User: The target is a RelE/StbE family addiction module toxin. Where does this 94-residue minibinder sit on it?

Target: MAYEIIWQPRATNAAVRFLQEDPQGLAAVYEAVDALGEDPRPRGSFAFGSTDIRRLHVGDYRVLYVIEEAVIRIIVTSLGRVPG

Starting binder: MEEAKRRIEEIAGGNPPESREELEAVKQVIISEPSPLEIVQAANFFLENIYGLPDPGVDQFIVRFDQILTKRFFVENPSVEDVGDVFVEVALEL

Here is the predicted structure of the unmutated complex.
Amino acid sequence: MAYEIIWQPRATNAAVRFLQEDPQGLAAVYEAVDALGEDPRPRGSFAFGSTDIRRLHVGDYRVLYVIEEAVIRIIVTSLGRVPG
Amino acid sequence: MEEAKRRIEEIAGGNPPESREELEAVKQVIISEPSPLEIVQAANFFLENIYGLPDPGVDQFIVRFDQILTKRFFVENPSVEDVGDVFVEVALEL
């Protein structure tokens, strides 16, 4: 059973900004986030504070998301890029 | 959630908090939220609406936050309190 992926506005807005600067890097982010639907806690995902609050490393990007296990849903809350 | 937003606004007093004491108080409100999603939403509310970070500034916060968590805790799952402490540290840097 696949988790539903919901992007919060903050995360979507960040993705739009990064798409202009780094389209290939952002494409990798979208692919990795989509994969969370089948594997919500993959390698490269790290819990902090709760096993349901996660940070996913995708190249230079850090994706913050929350797993809502009871409703089989993932909420992408924030997206940041390591400078440099 | 609405009560957490009100408490955060009261602590800030209409100005972005810059003292550790004010930031610790904000941290306690955030980490006291009853669910993982509400904790994250309260933190985002603070960064956007009280601290006044534009979207690029929030990105910088997130990255620095992740860098410290990775360096300090590696792959271990730090407690909510430890995560809150890092949140305060990054806010003081900005």
């Amino acid at each position: 059973m696949a988790y539903e992926i919901i992007w919060q506005p903050r995360a979507t807005n960040a993705a739009v900004r990064f798409l202009q600067e780094d389209p290939q890097g952002l494409a990798a982010v979208y692919e990795a986030v989509d994969a969370l639907g089948e594997d919500p806690r993959p390698r490269g995902s790290f819990a902090f504070g709760s096993t349901d609050i996660r940070r996913l490393h995708v190249g230079d990007y850090r994706v913050l998301y929350v797993i809502e296990e009871a409703v089989i849903r993932i909420i992408v809350t924030s997206l940041g890029r390591v400078p440099g | 959630m609405e009560e957490a937003k009100r408490r955060i606004e009261e602590i800030a007093g209409g100005n972005p908090p810059e003292s550790r004491e004010e930031l610790e108080a904000v941290k306690q409100v955030i980490i006291s939220e009853p669910s993982p999603l509400e904790i994250v939403q309260a933190a985002n509310f603070f960064l956007e609406n009280i601290y006044g970070l534009p979207d690029p500034g929030v990105d910088q916060f997130i990255v620095r936050f992740d860098q410290i968590l990775t360096k300090r805790f590696f792959v271990e799952n730090p407690s909510v309190e430890d995560v809150g402490d890092v949140f305060v540290e990054v806010a003081l840097e900005l």

Advisor: It lies across the target's strands, which carry nonpolar F48, I53, L64 and V66 and basic R55 and R62, beside a helix bearing R10 and R17. All structures and binding changes here are computational predictions, not observations.

User: What does the binder swap D55E do?

Advisor: It ranks about level with the start, which stays the running best. D55 forms salt bridges with target R10 and R17. The longer glutamate keeps R17 and exchanges R10 for a hydrogen bond to target N13, apparently an even trade.

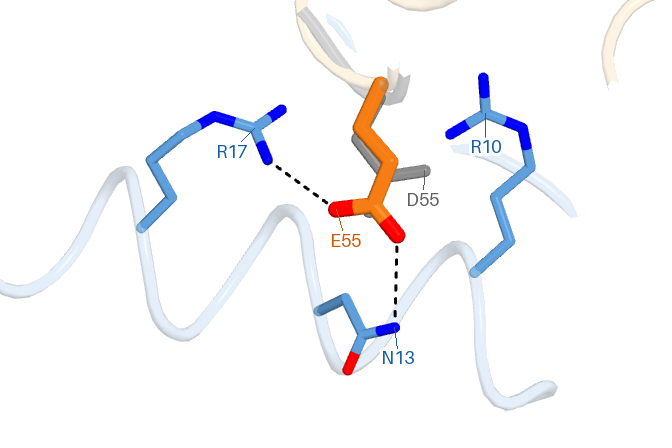
D55E near target R10, N13 and R17, with the old side chain gray, the new one orange and target residues blue. In every panel, a dashed line is a polar contact in that particular model; the text follows the consensus of the predictions, so the two can differ.

User: And E48D with D66A?

Advisor: That variant comes out far behind in the prediction. In the start, E48 on binder helix 3 pairs with target R10, while D66 on helix 4 bridges to target R55 and R62 and hydrogen-bonds to H57. Shortening one acid and removing the other may undo these links, but the variant cannot be placed reliably.

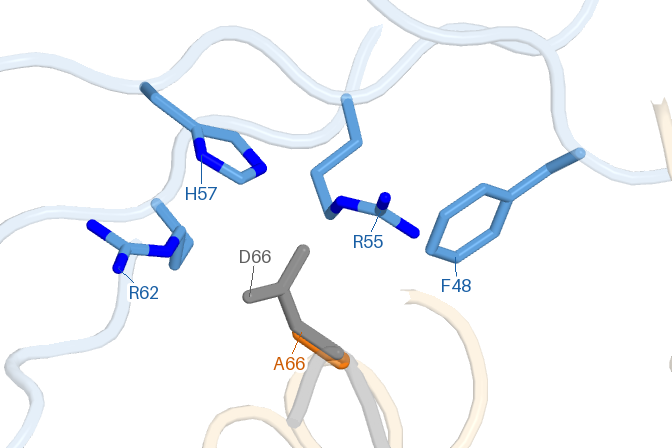
D66A with target F48, R55, H57 and R62.

User: What about L37Y with D66Y?

Advisor: A large predicted loss. Tyrosines replace both the acid at 66 and a helix 3 leucine resting against target V66 and I75. The resulting binding geometry is uncertain, and neither swap can be blamed alone.

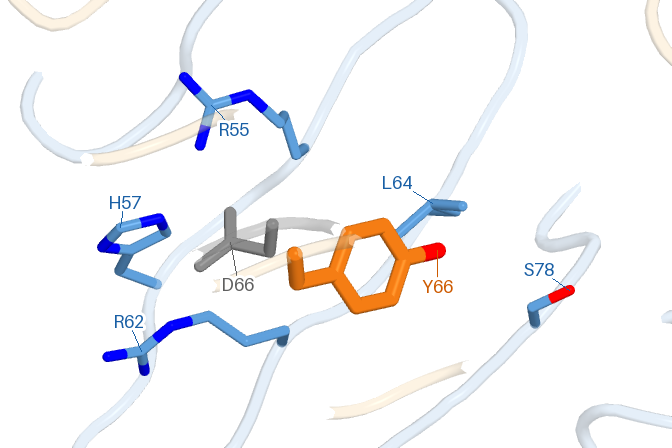
D66Y overlaid on the earlier design's pose, with target R55, H57, R62, L64 and S78.

User: How does V75R fare?

Advisor: It ranks higher and becomes the running best. This binder loop position lies against target F46 with either side chain. Elsewhere, binder D66 settles closer to target R55 while some other contacts lapse, so the cause is unclear.

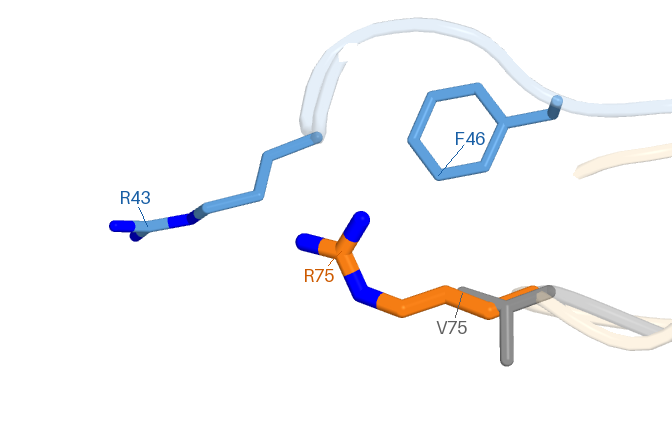
V75R beside target R43 and F46.

User: Keeping R75, what if V40K and D66E are added?

Advisor: The variant ranks far lower, with no dependable placement. Lysine puts a charge where V40, on helix 3, meets target V66 and T77, and glutamate lengthens the acid facing target R55 and R62. Either could spoil the fit.

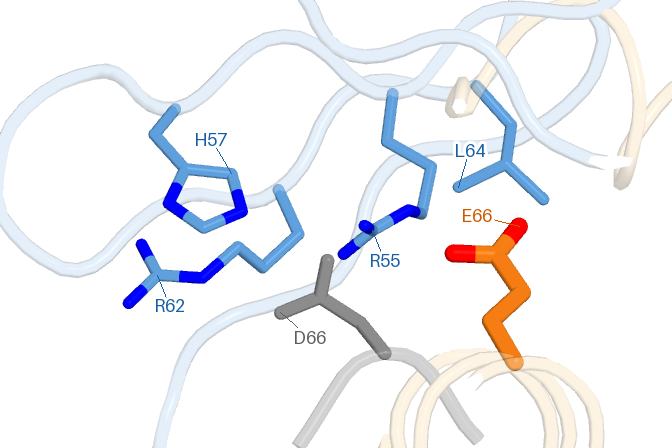
D66E overlaid on the earlier design's pose, with target R55, H57, R62 and L64.

User: And I62E alone?

Advisor: It is expected to reduce affinity sharply. I62, on helix 4, nestles against target L64 and S78, whereas glutamate only grazes target G80. The binder shifts, and its D59 loses a salt bridge to target R17. A charge probably suits this nonpolar spot poorly.

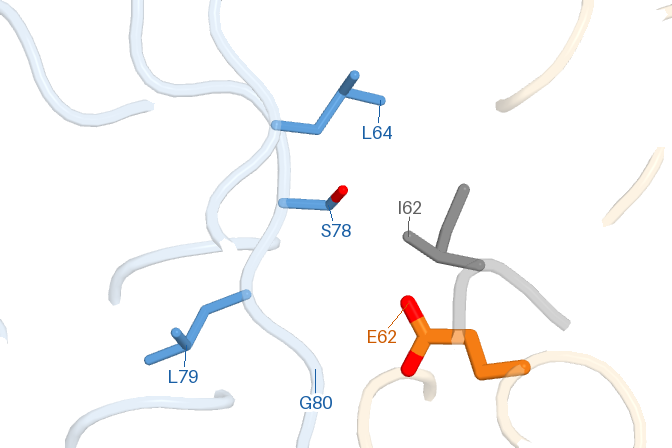
I62E with target L64, S78, L79 and G80.

User: What happens with L37K?

Advisor: It comes out behind in the prediction. Lysine gives up leucine's contacts with target V66 and I75 for a salt bridge to E68, but also approaches the target's positive R73. The new pairing seems not to repay the lost nonpolar contact and likely repulsion.

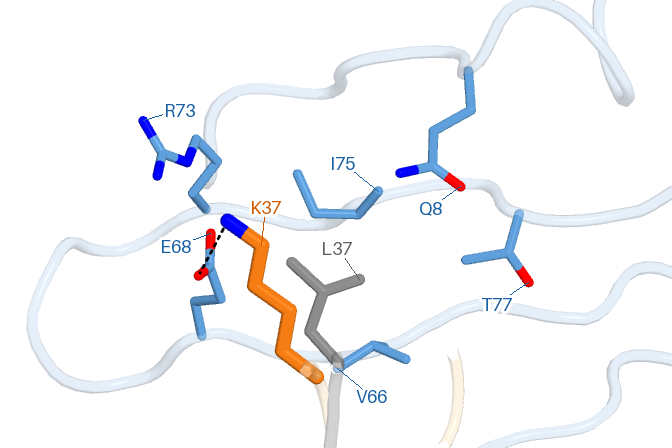
L37K among target V66, E68, R73 and I75.

User: What about D59Y?

Advisor: This variant ranks lower. On helix 4, tyrosine leans against target A14, R17 and F18 but cannot keep aspartate's salt bridge to R17. Charge pairing may be worth more here than added surface.

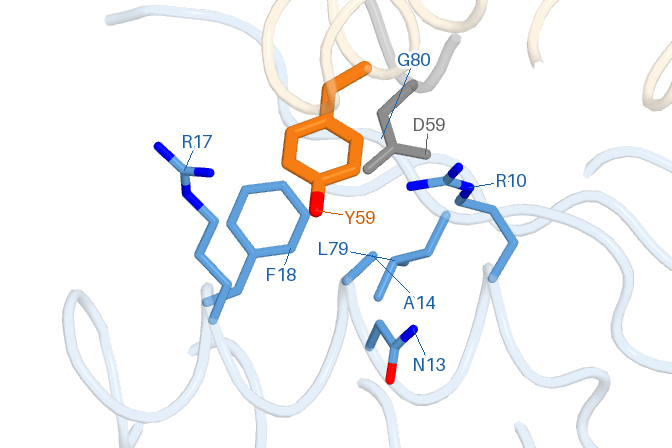
D59Y with target residues including R10, A14, R17 and F18.

User: And V83F?

Advisor: A predicted loss. V83, on helix 5, touches target F48, and phenylalanine reaches G49 too. However, binder R75 leaves target F46, and binder N77 loses its hydrogen bond to the F48 backbone, suggesting that the bulkier ring disturbs the neighboring loop.

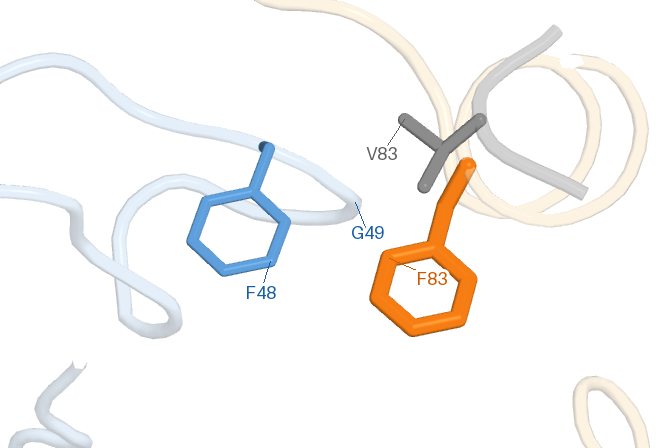
V83F beside target F48 and G49.

User: How do N44Y and V58E do together?

Advisor: They fall far behind in the prediction. N44, on helix 3, hardly reaches the target, while tyrosine meets its R10 and L64 and hydrogen-bonds to S78. On helix 4, though, E58 loses most of valine's contact with target R10, and binder D55 loses its salt bridge there. That disruption may outweigh the added contacts, but the swaps cannot be separated.

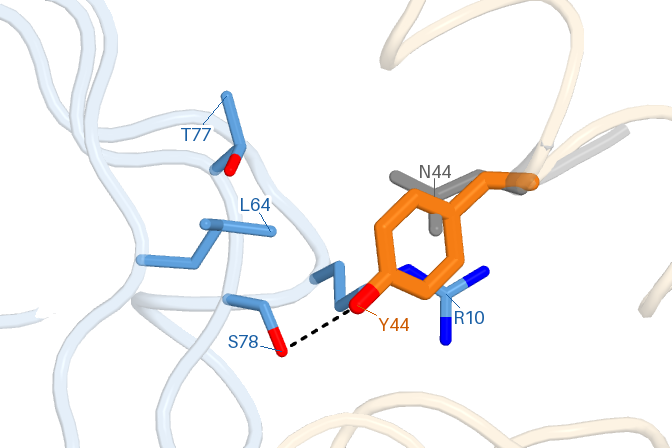
N44Y with target R10, L64, T77 and S78.

User: What about F74G with V80A?

Advisor: The pair is expected to enhance affinity and joins R75 in the running best. Loop position 74 and helix 5 position 80 only skim the target, before and after. Binder R75 gains contact with target R43, while binder L37 leaves target V66. Glycine might let the loop resettle, but the contacts do not clearly explain the result or credit either swap.

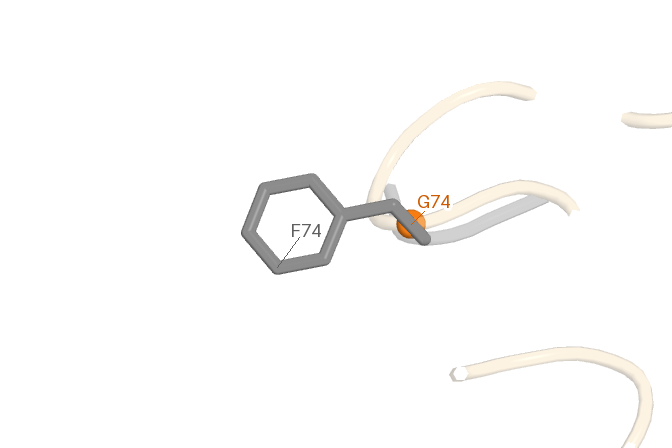
F74G, with no target residue near enough to draw.

User: And F65M on that design?

Advisor: A large predicted gain, making this the running best. Both side chains reach from helix 4 to target F48, and flexible methionine may fit that ring better. Other contacts rearrange: binder L37 and V40 regain target V66 and I53, respectively, and binder D59 takes over from D55 in a salt bridge to target R10.

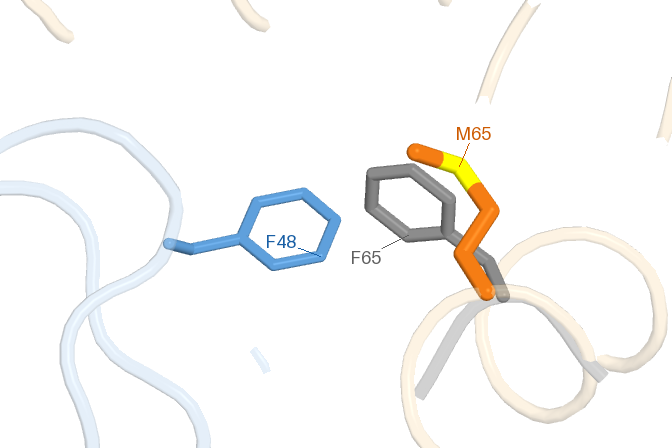
F65M beside target F48.

User: With M65 in place, what does D66L do?

Advisor: It ranks far lower. Leucine touches target F48, R55 and R62 but cannot form aspartate's salt bridges to those arginines or its hydrogen bond to H57. Because this swap comes alone, it points to polar pairing as the main job of position 66.

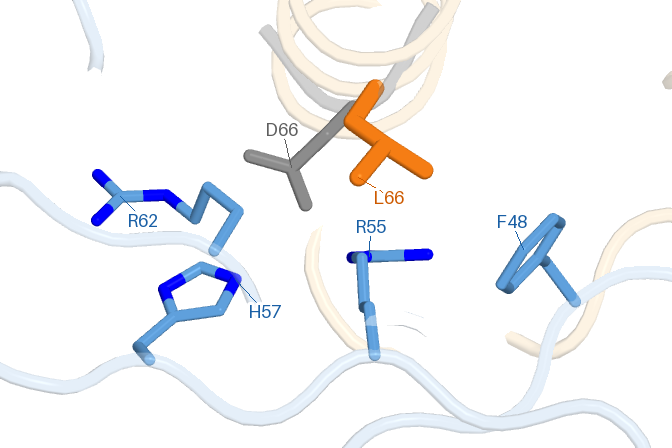
D66L with target F48, R55, H57 and R62.

User: What about L37W with D55E?

Advisor: The prediction is essentially unchanged, so the running best stays. Tryptophan keeps leucine's contact with target V66 and spreads over Q8, I75 and T77. E55 remains against target R10 and adds a hydrogen bond to N13. More contact brings no evident advantage here.

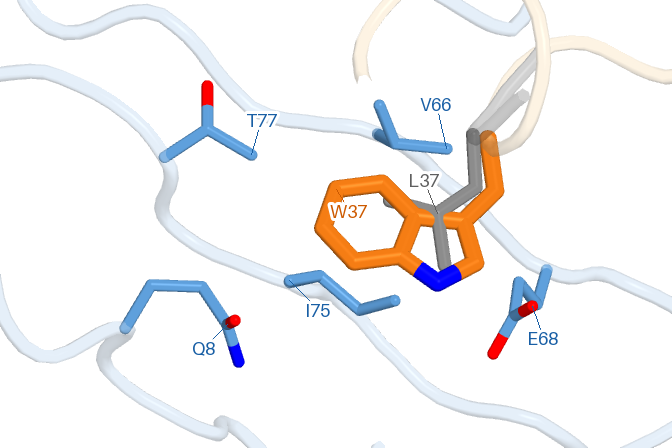
L37W among target Q8, V66, E68, I75 and T77.

User: And M65H?

Advisor: It is expected to reduce affinity greatly. Histidine still meets target F48, so the contacts alone do not explain it. Plausibly, its rigid, polar ring is a poorer partner for that nonpolar surface than methionine.

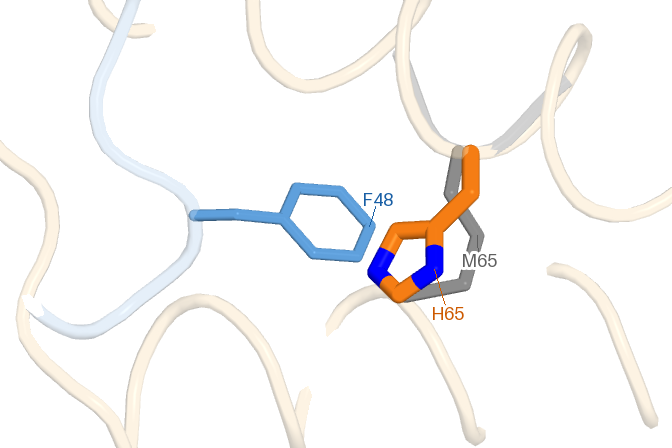
M65H beside target F48.

User: What does V88I do?

Advisor: It ranks about the same and is not carried forward. Neither side chain at this helix 5 position makes lasting contact with the target.

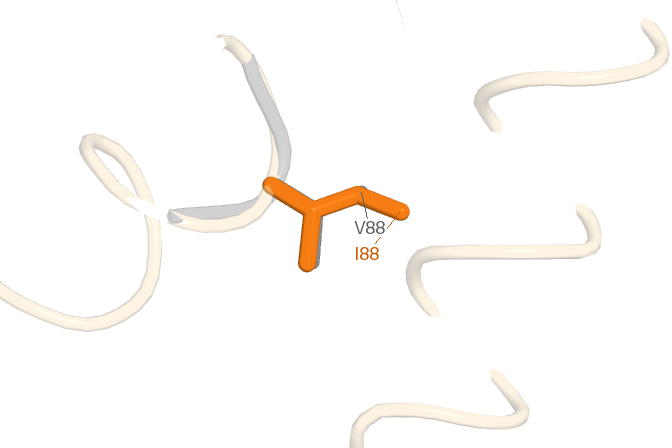
V88I, with no target residue near enough to draw.

User: Which design is best overall?

Advisor: The variant carrying F65M, F74G, V75R and V80A. It comes out far ahead of the start in the prediction, with a confidently modelled interface.

Its sequence: MEEAKRRIEEIAGGNPPESREELEAVKQVIISEPSPLEIVQAANFFLENIYGLPDPGVDQFIVRMDQILTKRFGRENPSAEDVGDVFVEVALEL

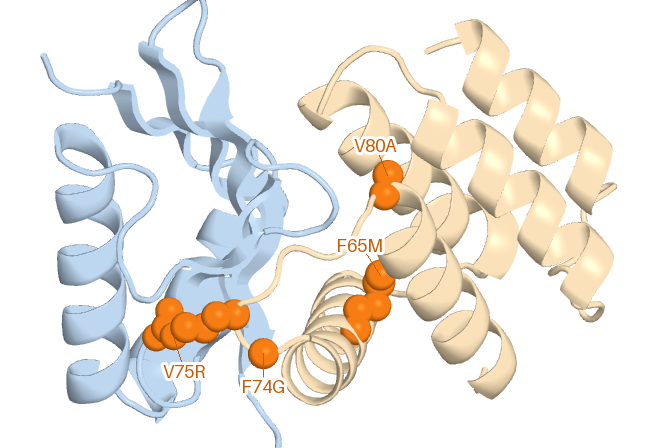
The whole final complex, with the target pale blue, the binder pale orange and side chains that differ from the start as orange spheres.

User: So what does this target want from a binder?

Advisor: The predictions favor a helix 4 that combines acids with nonpolar side chains. Binder D66 pairs with target R55, H57 and R62, and binder D59, along with E48 on helix 3, engages target R10. Binder I62 covers target L64, and at 65 methionine is preferred over phenylalanine or histidine against target F48.

Around that core, they favor a nonpolar residue at binder position 37, valine over phenylalanine at 83, arginine at 75, and small residues at 74 and 80, assessed only together. Position 55 accepts either acid, and 88 either valine or isoleucine.

They disfavor leucine at 66 or tyrosine at 59 in place of aspartate, glutamate at 62, lysine at 37 and histidine at 65. Extra contact appears to be a poor exchange for a well-placed salt bridge or a snug nonpolar fit.